# An antibody against ribosomal protein bL28, swap by swap

A histidine on a helix of the target meets two tyrosines from the antibody's light chain. That target is bL28, a protein of the bacterial large ribosomal subunit, and the binder is an antibody Fv. Every structure and every effect on binding here comes from computation, not experiment.

Target sequence: MSKCEITGKGPVVKNLVSHSNIKTKTTAQPNVQKKRIFSRSLNAMVRLNIATSALRDMEHVGGFDAYILGTNDATLSKRAMAVKMRIKKKISSKK

Starting design: VH: QVQLVQSGAEVKKPGSSVKVSCKASGGTLSKLIIHWVRQAPGQGLEYLGYILIKYGYANYNEKFKGRVTITADKSTSTAYMELSSLRSEDTAVYYCARSILFDSSQYFAYWGQGTMVTVSS VL: DVVMTQSPLSLPVTLGQPASISCRSSQSLVDSDGDNYLYWFQQRPGQSPRRLIYKASNRDSGVPDRFSGSGSGTDFTLKISRVEAEDVGVYYCMQRYGDQPTFGQGTKLEIK

A model of the two together, with the target as the first chain:
């Protein structure tokens, strides 16, 4: 079962409560897919397992680089953290 | 109290460059984004790009690629926009605007006073 | 690019009467949470833009309650219930859904 490599989100079990107060359990799965994502700083595609909700959030903040730079390190997979560190190094060397 | 203060008006000749500053005060620096927007006389708003101040990460409108450079001084929370190879069509008021990364209620919530750049031959 | 189309481009209004400004996007601006990444700005003559409405319908602090925003997806409206002299200016919609924000052409509101 894949987790989002940026947000750390995975499958969630939800309880649904009807008007009759009868609970129905469902599994709410984030739609996590393998995606190639362009990093402007790296001028390259990077491959990550990403929830579709994270892809949408990425657009709202102005792209992948800004998104991952602003994301808390604690939620990143080892691969995502390595990408973030490559981006930081690339930005620093241009200064 | 959030405030964006821009540098003063500039008169430039064609072919030269201009660098406009925008100093942010108040609020958090860790997720601070400064956008640049311009407005030619009698015209609408045109987006140039942004900078995520903490990291110096800039992203540009493709239309201006190669002519615009956005930089920052993190220690003073100041963003800079430099436009090169100036033409008369670049005559405009240049604005900065503030967003906070991951806070969509703060997108473009504060604007600088504007900087008039006049390019005349 | 997401194209933002405003109408009308010129809006003469009698003092005290309502005004309505339309903004249409070439792509949906609603996310999976139901939020619409559509923003309204007012620019009074000689001044910087001022944000009025964020996320389609949320009025900024200090903005009079005669201003309201509505709509979802691709069609959005800014309404002024009773136009006052201080409302003269140009109104812009903006999307912040894609990588690059884009603005409508502007609607010039004038008192006739």
């Amino acid at each position: 079962m894949s987790k989002c490599e940026i947000t750390g989100k995975g499958p969630v079990v939800k309880n649904l409560v009807s008007h009759s107060n009868i609970k129905t359990k469902t599994t709410a799965q984030p739609n996590v897919q393998k995606k190639r994502i362009f990093s402007r700083s790296l001028n390259a595609m990077v491959r990550l397992n990403i929830a579709t909700s994270a892809l949408r959030d990425m657009e709202h903040v102005g792209g992948f680089d800004a998104y991952i730079l602003g994301t808390n390190d604690a939620t990143l997979s080892k691969r995502a953290m390595a990408v973030k560190m490559r981006i930081k190094k690339k930005i620093s060397s241009k200064k | 109290q959030v405030q964006l203060v821009q540098s003063g008006a500039e008169v430039k000749k064609p072919g030269s460059s201009v660098k406009v500053s925008c100093k942010a005060s108040g609020g958090t620096l860790s997720k601070l984004i400064i956008h640049w927007v311009r407005q030619a006389p009698g015209q609408g708003l045109e987006y140039l790009g942004y900078i995520l101040i903490k990291y110096g990460y800039a992203n540009y409108n493709e239309k201006f690629k190669g002519r615009v450079t956005i930089t920052a001084d993190k220690s003073t929370s100041t963003a800079y926009m430099e436009l090169s190879s100036l033409r008369s069509e670049d005559t405009a008021v240049y604005y900065c605007a503030r967003s906070i990364l991951f806070d969509s209620s703060q997108y473009f919530a504060y604007w600088g006073q504007g900087t008039m750049v006049t390019v005349s031959s | 690019d997401v194209v933002m189309t405003q109408s009308p481009l010129s809006l003469p209004v009698t003092l005290g009467q309502p005004a309505s400004i339309s903004c249409r996007s070439s792509q949906s601006l609603v996310d999976s949470d139901g939020d619409n990444y559509l923003y309204w700005f007012q620019q009074r003559p000689g001044q910087s833009p001022r944000r009025l409405i964020y996320k389609a319908s949320n009025r900024d602090s200090g903005v009079p309650d005669r201003f309201s925003g509505s709509g979802s997806g691709t069609d959005f409206t800014l309404k002024i219930s009773r136009v006052e002299a201080e409302d003269v200016g140009v109104y812009y919609c903006m999307q912040r859904y894609g990588d690059q924000p884009t603005f409508g052409q502007g609607t010039k509101l004038e008192i006739k």

Numbering runs sequentially along each chain, not by an antibody scheme. The histidine is target His60, and its partners are light-chain Tyr37 and Tyr97. Heavy-chain Leu101 and Phe102 cover target Val61 next door, while the CDR-H2 loop reaches target Arg40, Gly62, Ala66 and Leu69. Each mutant is compared with the working design, the best one so far.

## Heavy-chain Tyr50→Asn and Ala58→Gln, light-chain Arg96→Leu

Is this mutant a gain, a loss or neutral for binding?

Prediction: A large loss. No reliable pose emerges. Heavy-chain Tyr50 starts out hydrogen-bonded to the backbone of target Gly62 and resting on target Ala66, and the shorter asparagine may reach neither. With three swaps together, though, none can be singled out.

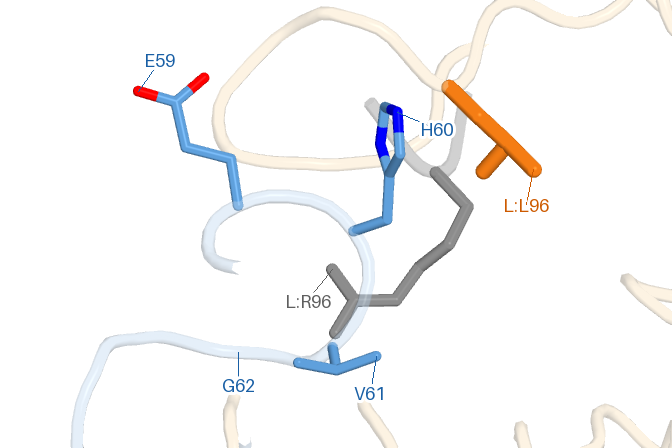
Light-chain Arg96→Leu, with the old side chain gray, the new one orange, and target Glu59, His60, Val61 and Gly62 blue. Only one of the repeated predictions is pictured each time, with dashes for its possible hydrogen bonds; the text goes by what most predictions agree on, which may be fewer bonds.

## Light-chain Gly98→Ile

Where does this swap belong: stronger binder, weaker binder or no change?

Prediction: Essentially no change. Isoleucine, like glycine, only grazes target Glu59, so the added hydrocarbon seems to find nothing to bury. Heavy-chain Tyr50 slips off target Ala66 at no evident cost.

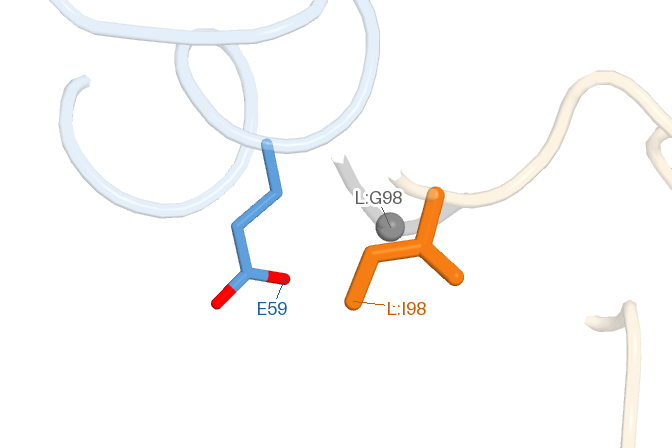
Light-chain Gly98→Ile beside target Glu59.

## Heavy-chain Gly56→Gln, light-chain Asp31→Gln and Ser32→Gln

Are these three glutamines likely to strengthen binding?

Prediction: No, they probably weaken it. Light-chain Gln31 adds a hydrogen bond to target His60 and light-chain Gln32 settles against target Arg56, but heavy-chain Leu52 leaves target Leu69. Removing the aspartate's negative charge from beside the target's arginine may outweigh the new contacts.

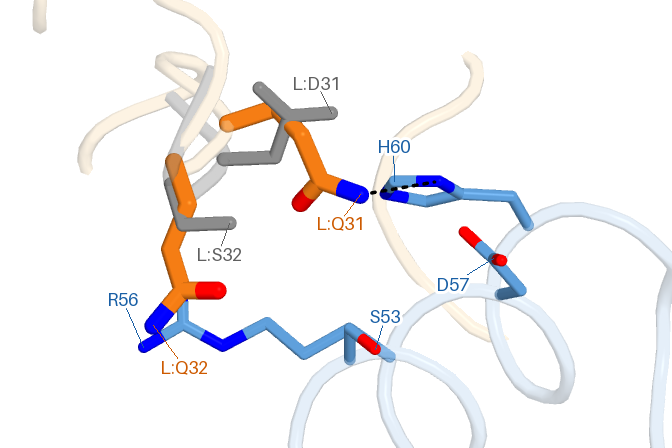
Light-chain Asp31→Gln and Ser32→Gln with target Ser53, Arg56, Asp57 and His60.

## Heavy-chain Leu52→Gly and Leu101→Phe, light-chain Tyr97→Thr

Does this combination impair binding?

Prediction: Yes, severely. The complex has no dependable pose. The original residues rest on target Leu69, Val61 and His60 respectively, so the mutant disturbs packing across the site, and each swap's share is unknown.

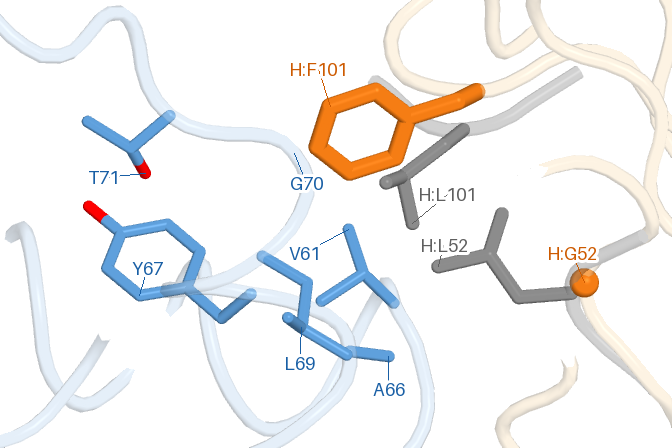
Heavy-chain Leu101→Phe and Leu52→Gly, laid onto the earlier design's pose, near target Val61, Ala66, Tyr67 and Leu69.

## Heavy-chain Gly56→Gln

Taken alone, is this swap a gain, a loss or neutral?

Prediction: Neutral. Either residue merely brushes target Ile91, and packing by heavy-chain Tyr50 and Leu52 lapses with little consequence. This suggests that the triple-glutamine loss involves the light-chain swaps.

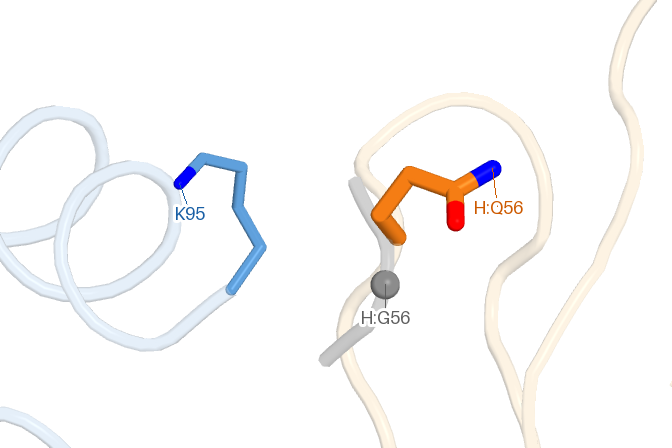
Heavy-chain Gly56→Gln with target Lys95.

## Light-chain Tyr97→Pro

Does proline make a stronger binder, a weaker one or no difference?

Prediction: No real difference. Proline lies against target His60 as tyrosine does, so a compact nonpolar ring apparently serves as well as an aromatic one. The working design stays as it is.

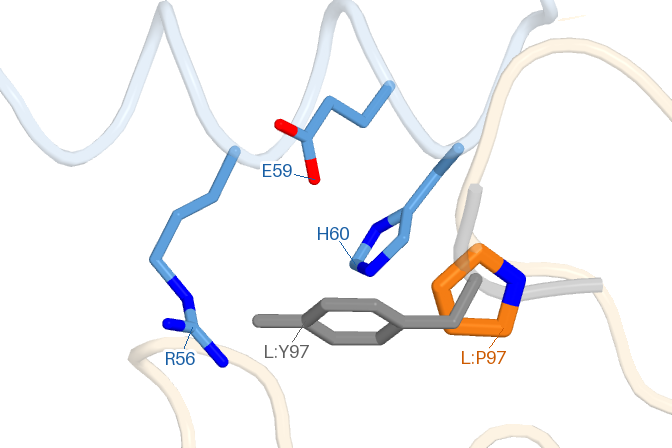
Light-chain Tyr97→Pro with target Arg56, Glu59 and His60.

## Heavy-chain Tyr57→Glu and Tyr107→Asn, light-chain Tyr97→Ser

Is replacing these tyrosines likely to strengthen binding?

Prediction: No, it probably weakens it greatly. The mutant cannot be placed with confidence. Heavy-chain Tyr57 normally spans target Asp65, Ala66, Leu69 and Ile91, where glutamate would bring negative charge to an acid and a greasy patch. That is a plausible cause, though the other swaps may contribute.

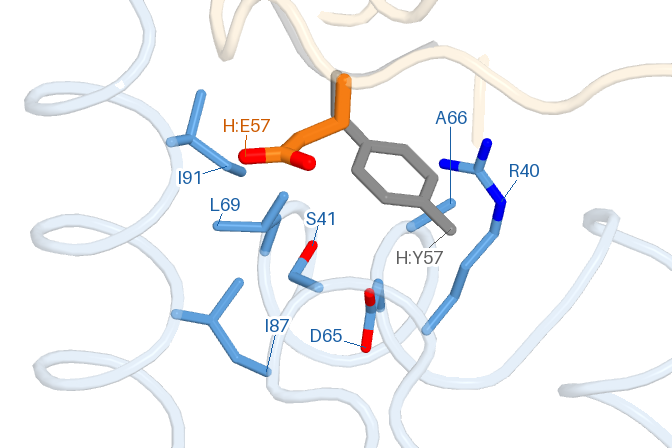
Heavy-chain Tyr57→Glu, laid onto the earlier design's pose, near target Arg40, Asp65, Ala66, Leu69 and Ile91.

## Light-chain Gly98→Lys

Does lysine here impair binding?

Prediction: No, it improves binding, and this mutant becomes the working design. The contacts do not explain why: lysine hardly touches target Glu59, and heavy-chain Tyr50 loses its hydrogen bond to target Gly62. Longer-range attraction to the glutamate is one possibility, and would fit the indifference to uncharged isoleucine.

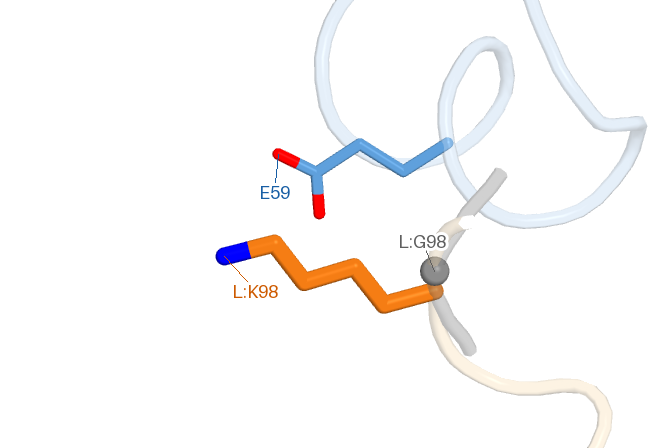
Light-chain Gly98→Lys beside target Glu59.

## Light-chain Arg96→Asp

Would you label this charge reversal a gain, a loss or neutral?

Prediction: A loss. In the working design, the arginine lies against target Val61 and hydrogen-bonds to its backbone. Aspartate does neither and only skims target His60. Besides giving up those contacts, it may be repelled by target Glu59.

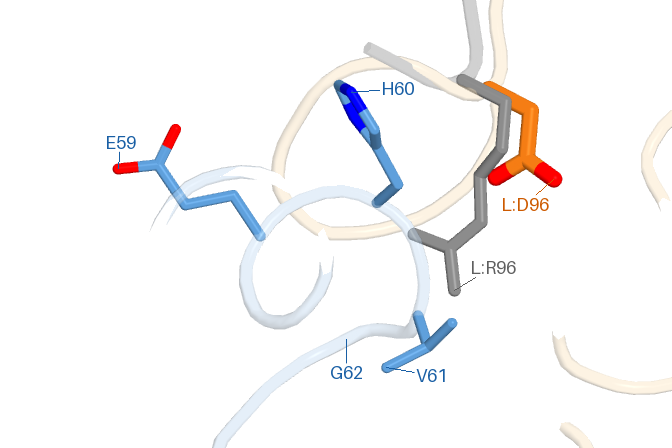
Light-chain Arg96→Asp with target Glu59, His60, Val61 and Gly62.

## Light-chain Lys98→Tyr

Which bin takes this mutant: stronger, weaker or unchanged?

Prediction: A much weaker binder. Tyrosine, like lysine, scarcely reaches target Glu59. Light-chain Arg96 loses its bond to target Val61, while heavy-chain Tyr50 and Tyr107 gain bonds to the target backbone. The missing positive charge may matter, but these mixed changes leave the size of the drop unexplained.

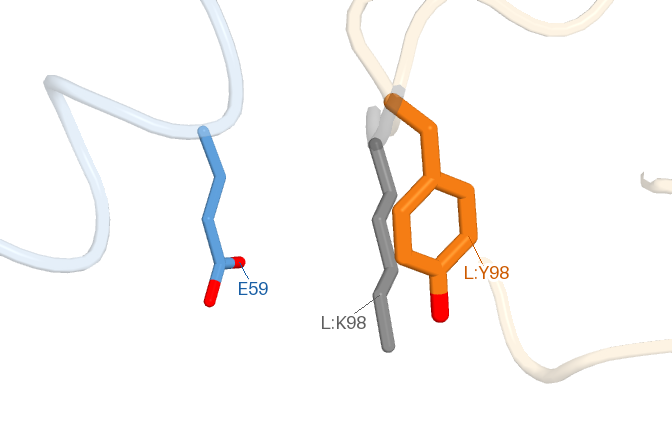
Light-chain Lys98→Tyr beside target Glu59.

## Light-chain Asp99→Tyr

Is tyrosine at this position likely to strengthen binding?

Prediction: No, it is probably neutral. Where aspartate makes little contact, tyrosine covers target Val61 and Gly62 and bonds backbone to backbone with target Glu59. Light-chain Lys98 also gains a salt bridge to that glutamate. However, light-chain Arg96 loses its bond to target Val61, perhaps cancelling the benefit. The swap is not adopted here.

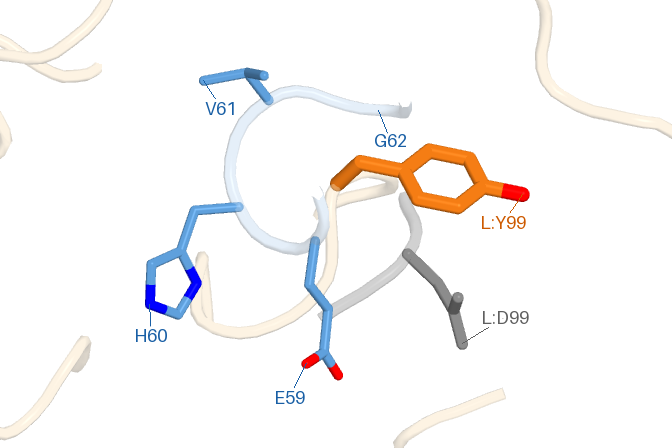
Light-chain Asp99→Tyr, with the old binder laid onto the new pose, near target Glu59 through Gly62.

## Heavy-chain Tyr107→Met, light-chain Arg96→Ala and Asp99→Tyr

Do these swaps together impair binding?

Prediction: No, they improve it greatly, and all three enter the working design. Light-chain Tyr99 again engages target Glu59, Val61 and Gly62. Light-chain Ala96 gives up the arginine's hold on target Val61, and heavy-chain Met107 trades a marginal contact for no lasting one. Elsewhere, heavy-chain Tyr57 and Ala58 gain hydrogen bonds to target Arg40.

Since the new tyrosine alone is neutral, at least one companion swap matters. Perhaps alanine leaves it room on the stretch that arginine occupies, but no mutant isolates this.

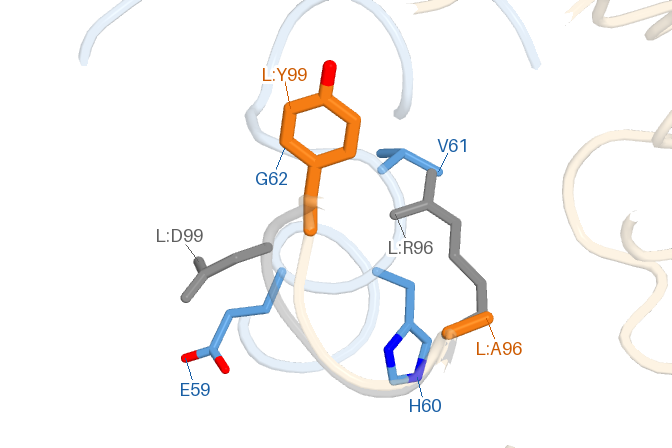
Light-chain Asp99→Tyr and Arg96→Ala, with the old binder laid onto the new pose, near target Glu59 through Gly62.

## Heavy-chain Tyr50→Gly

Is removing this side chain a gain, a loss or neutral?

Prediction: A loss. The tyrosine now sits against target Val61 and hydrogen-bonds to its backbone, whereas glycine makes no stable contact. Heavy-chain Phe102 picks up contact with the valine, but apparently cannot replace both ring and hydroxyl.

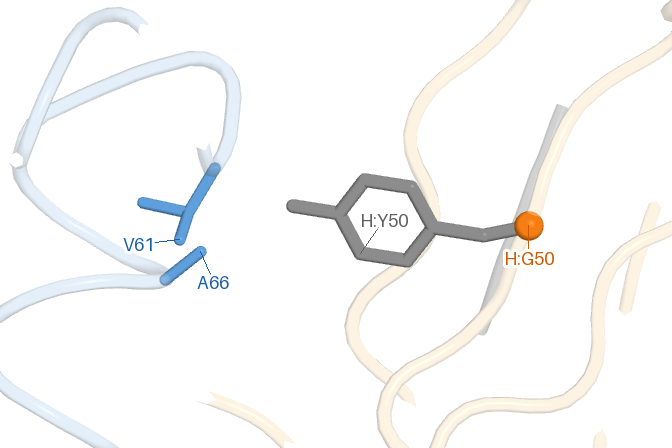
Heavy-chain Tyr50→Gly with target Val61 and Ala66.

## Heavy-chain Phe102→Leu

Stronger binder, weaker binder or no change?

Prediction: Little change, so phenylalanine stays. It rests on target Tyr67 and Gly70, while leucine meets target Asp57, Val61 and Tyr67. Hydrophobic bulk seems sufficient here, with or without a ring.

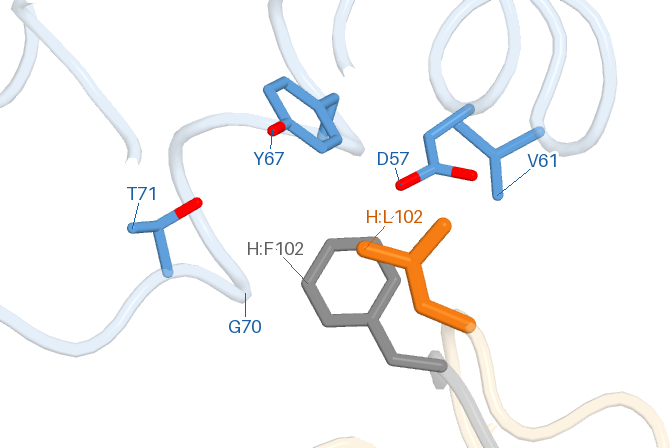
Heavy-chain Phe102→Leu with target Asp57, Val61, Tyr67 and Gly70.

## Heavy-chain Tyr57→Met and Phe102→Ser, light-chain Asp31→Leu

Is this mutant likely to bind more strongly?

Prediction: No, probably far more weakly. Heavy-chain Met57 keeps part of the tyrosine's footprint but loses target Arg40 and Ile91. Heavy-chain Ser102 exchanges packing on target Tyr67 and Gly70 for a bond to that glycine's backbone. Light-chain Leu31 gains packing on target His60 as light-chain Tyr97 loses it, and heavy-chain Tyr55 and Asn59 lose bonds to the target backbone. The damage may well be shared.

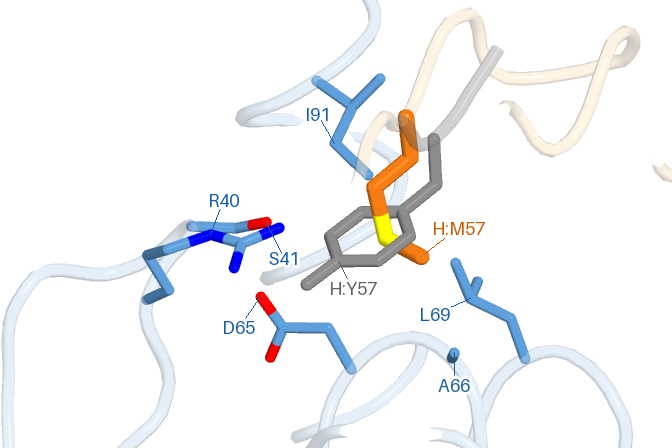
Heavy-chain Tyr57→Met with target Arg40, Asp65, Ala66, Leu69 and Ile91.

## Heavy-chain Leu52→Tyr, Leu101→Trp and Phe102→Trp

Do these larger aromatics impair binding?

Prediction: Yes, badly. Yet tyrosine reaches target Leu69 and Gly70 where leucine makes only glancing contact, and both tryptophans keep the old packing while bonding to the backbone of target Gly70. Heavy-chain Asn59 does lose its bond to target Val61. The contacts hardly account for so large a fall, though crowding might.

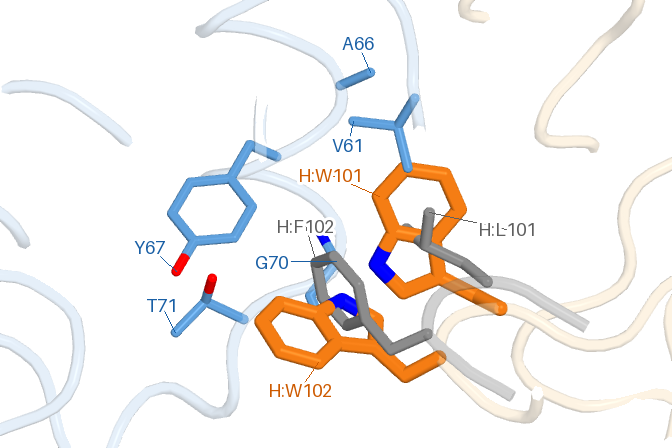
Heavy-chain Leu101→Trp and Phe102→Trp with target Val61, Ala66, Tyr67 and Gly70.

## What this target wants

The best design overall carries heavy-chain Tyr107→Met with light-chain Arg96→Ala, Gly98→Lys and Asp99→Tyr. It is predicted to bind far better than the start, with a confidently modelled interface.

Final design: VH: QVQLVQSGAEVKKPGSSVKVSCKASGGTLSKLIIHWVRQAPGQGLEYLGYILIKYGYANYNEKFKGRVTITADKSTSTAYMELSSLRSEDTAVYYCARSILFDSSQMFAYWGQGTMVTVSS VL: DVVMTQSPLSLPVTLGQPASISCRSSQSLVDSDGDNYLYWFQQRPGQSPRRLIYKASNRDSGVPDRFSGSGSGTDFTLKISRVEAEDVGVYYCMQAYKYQPTFGQGTKLEIK

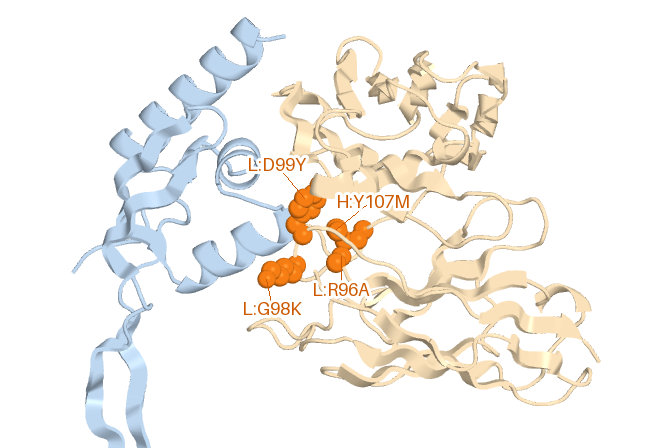
The final complex, with the target pale blue, the binder pale orange and the side chains that differ from the start as orange spheres.

On the heavy chain, the predictions favor tyrosines that both pack and hydrogen-bond: Tyr50 on target Val61, Tyr55 on target Leu69, and Tyr57 between target Arg40 and the patch around Leu69. Heavy-chain Asn59 adds bonds to target Arg40 and the target backbone. Moderate hydrophobic side chains suit heavy-chain positions 101 and 102, with phenylalanine or leucine acceptable at 102.

On the light chain, they favor rings against target His60, supplied by Tyr37 and by tyrosine or proline at 97. They also favor lysine at 98, near target Glu59, and tyrosine at 99 when accompanied by light-chain Ala96 and heavy-chain Met107.

They disfavor aspartate at light-chain 96, tyrosine at light-chain 98 and glycine at heavy-chain 50. Combinations that remove heavy-chain Tyr57 or add several bulky aromatics also fare poorly, even where they make new contacts.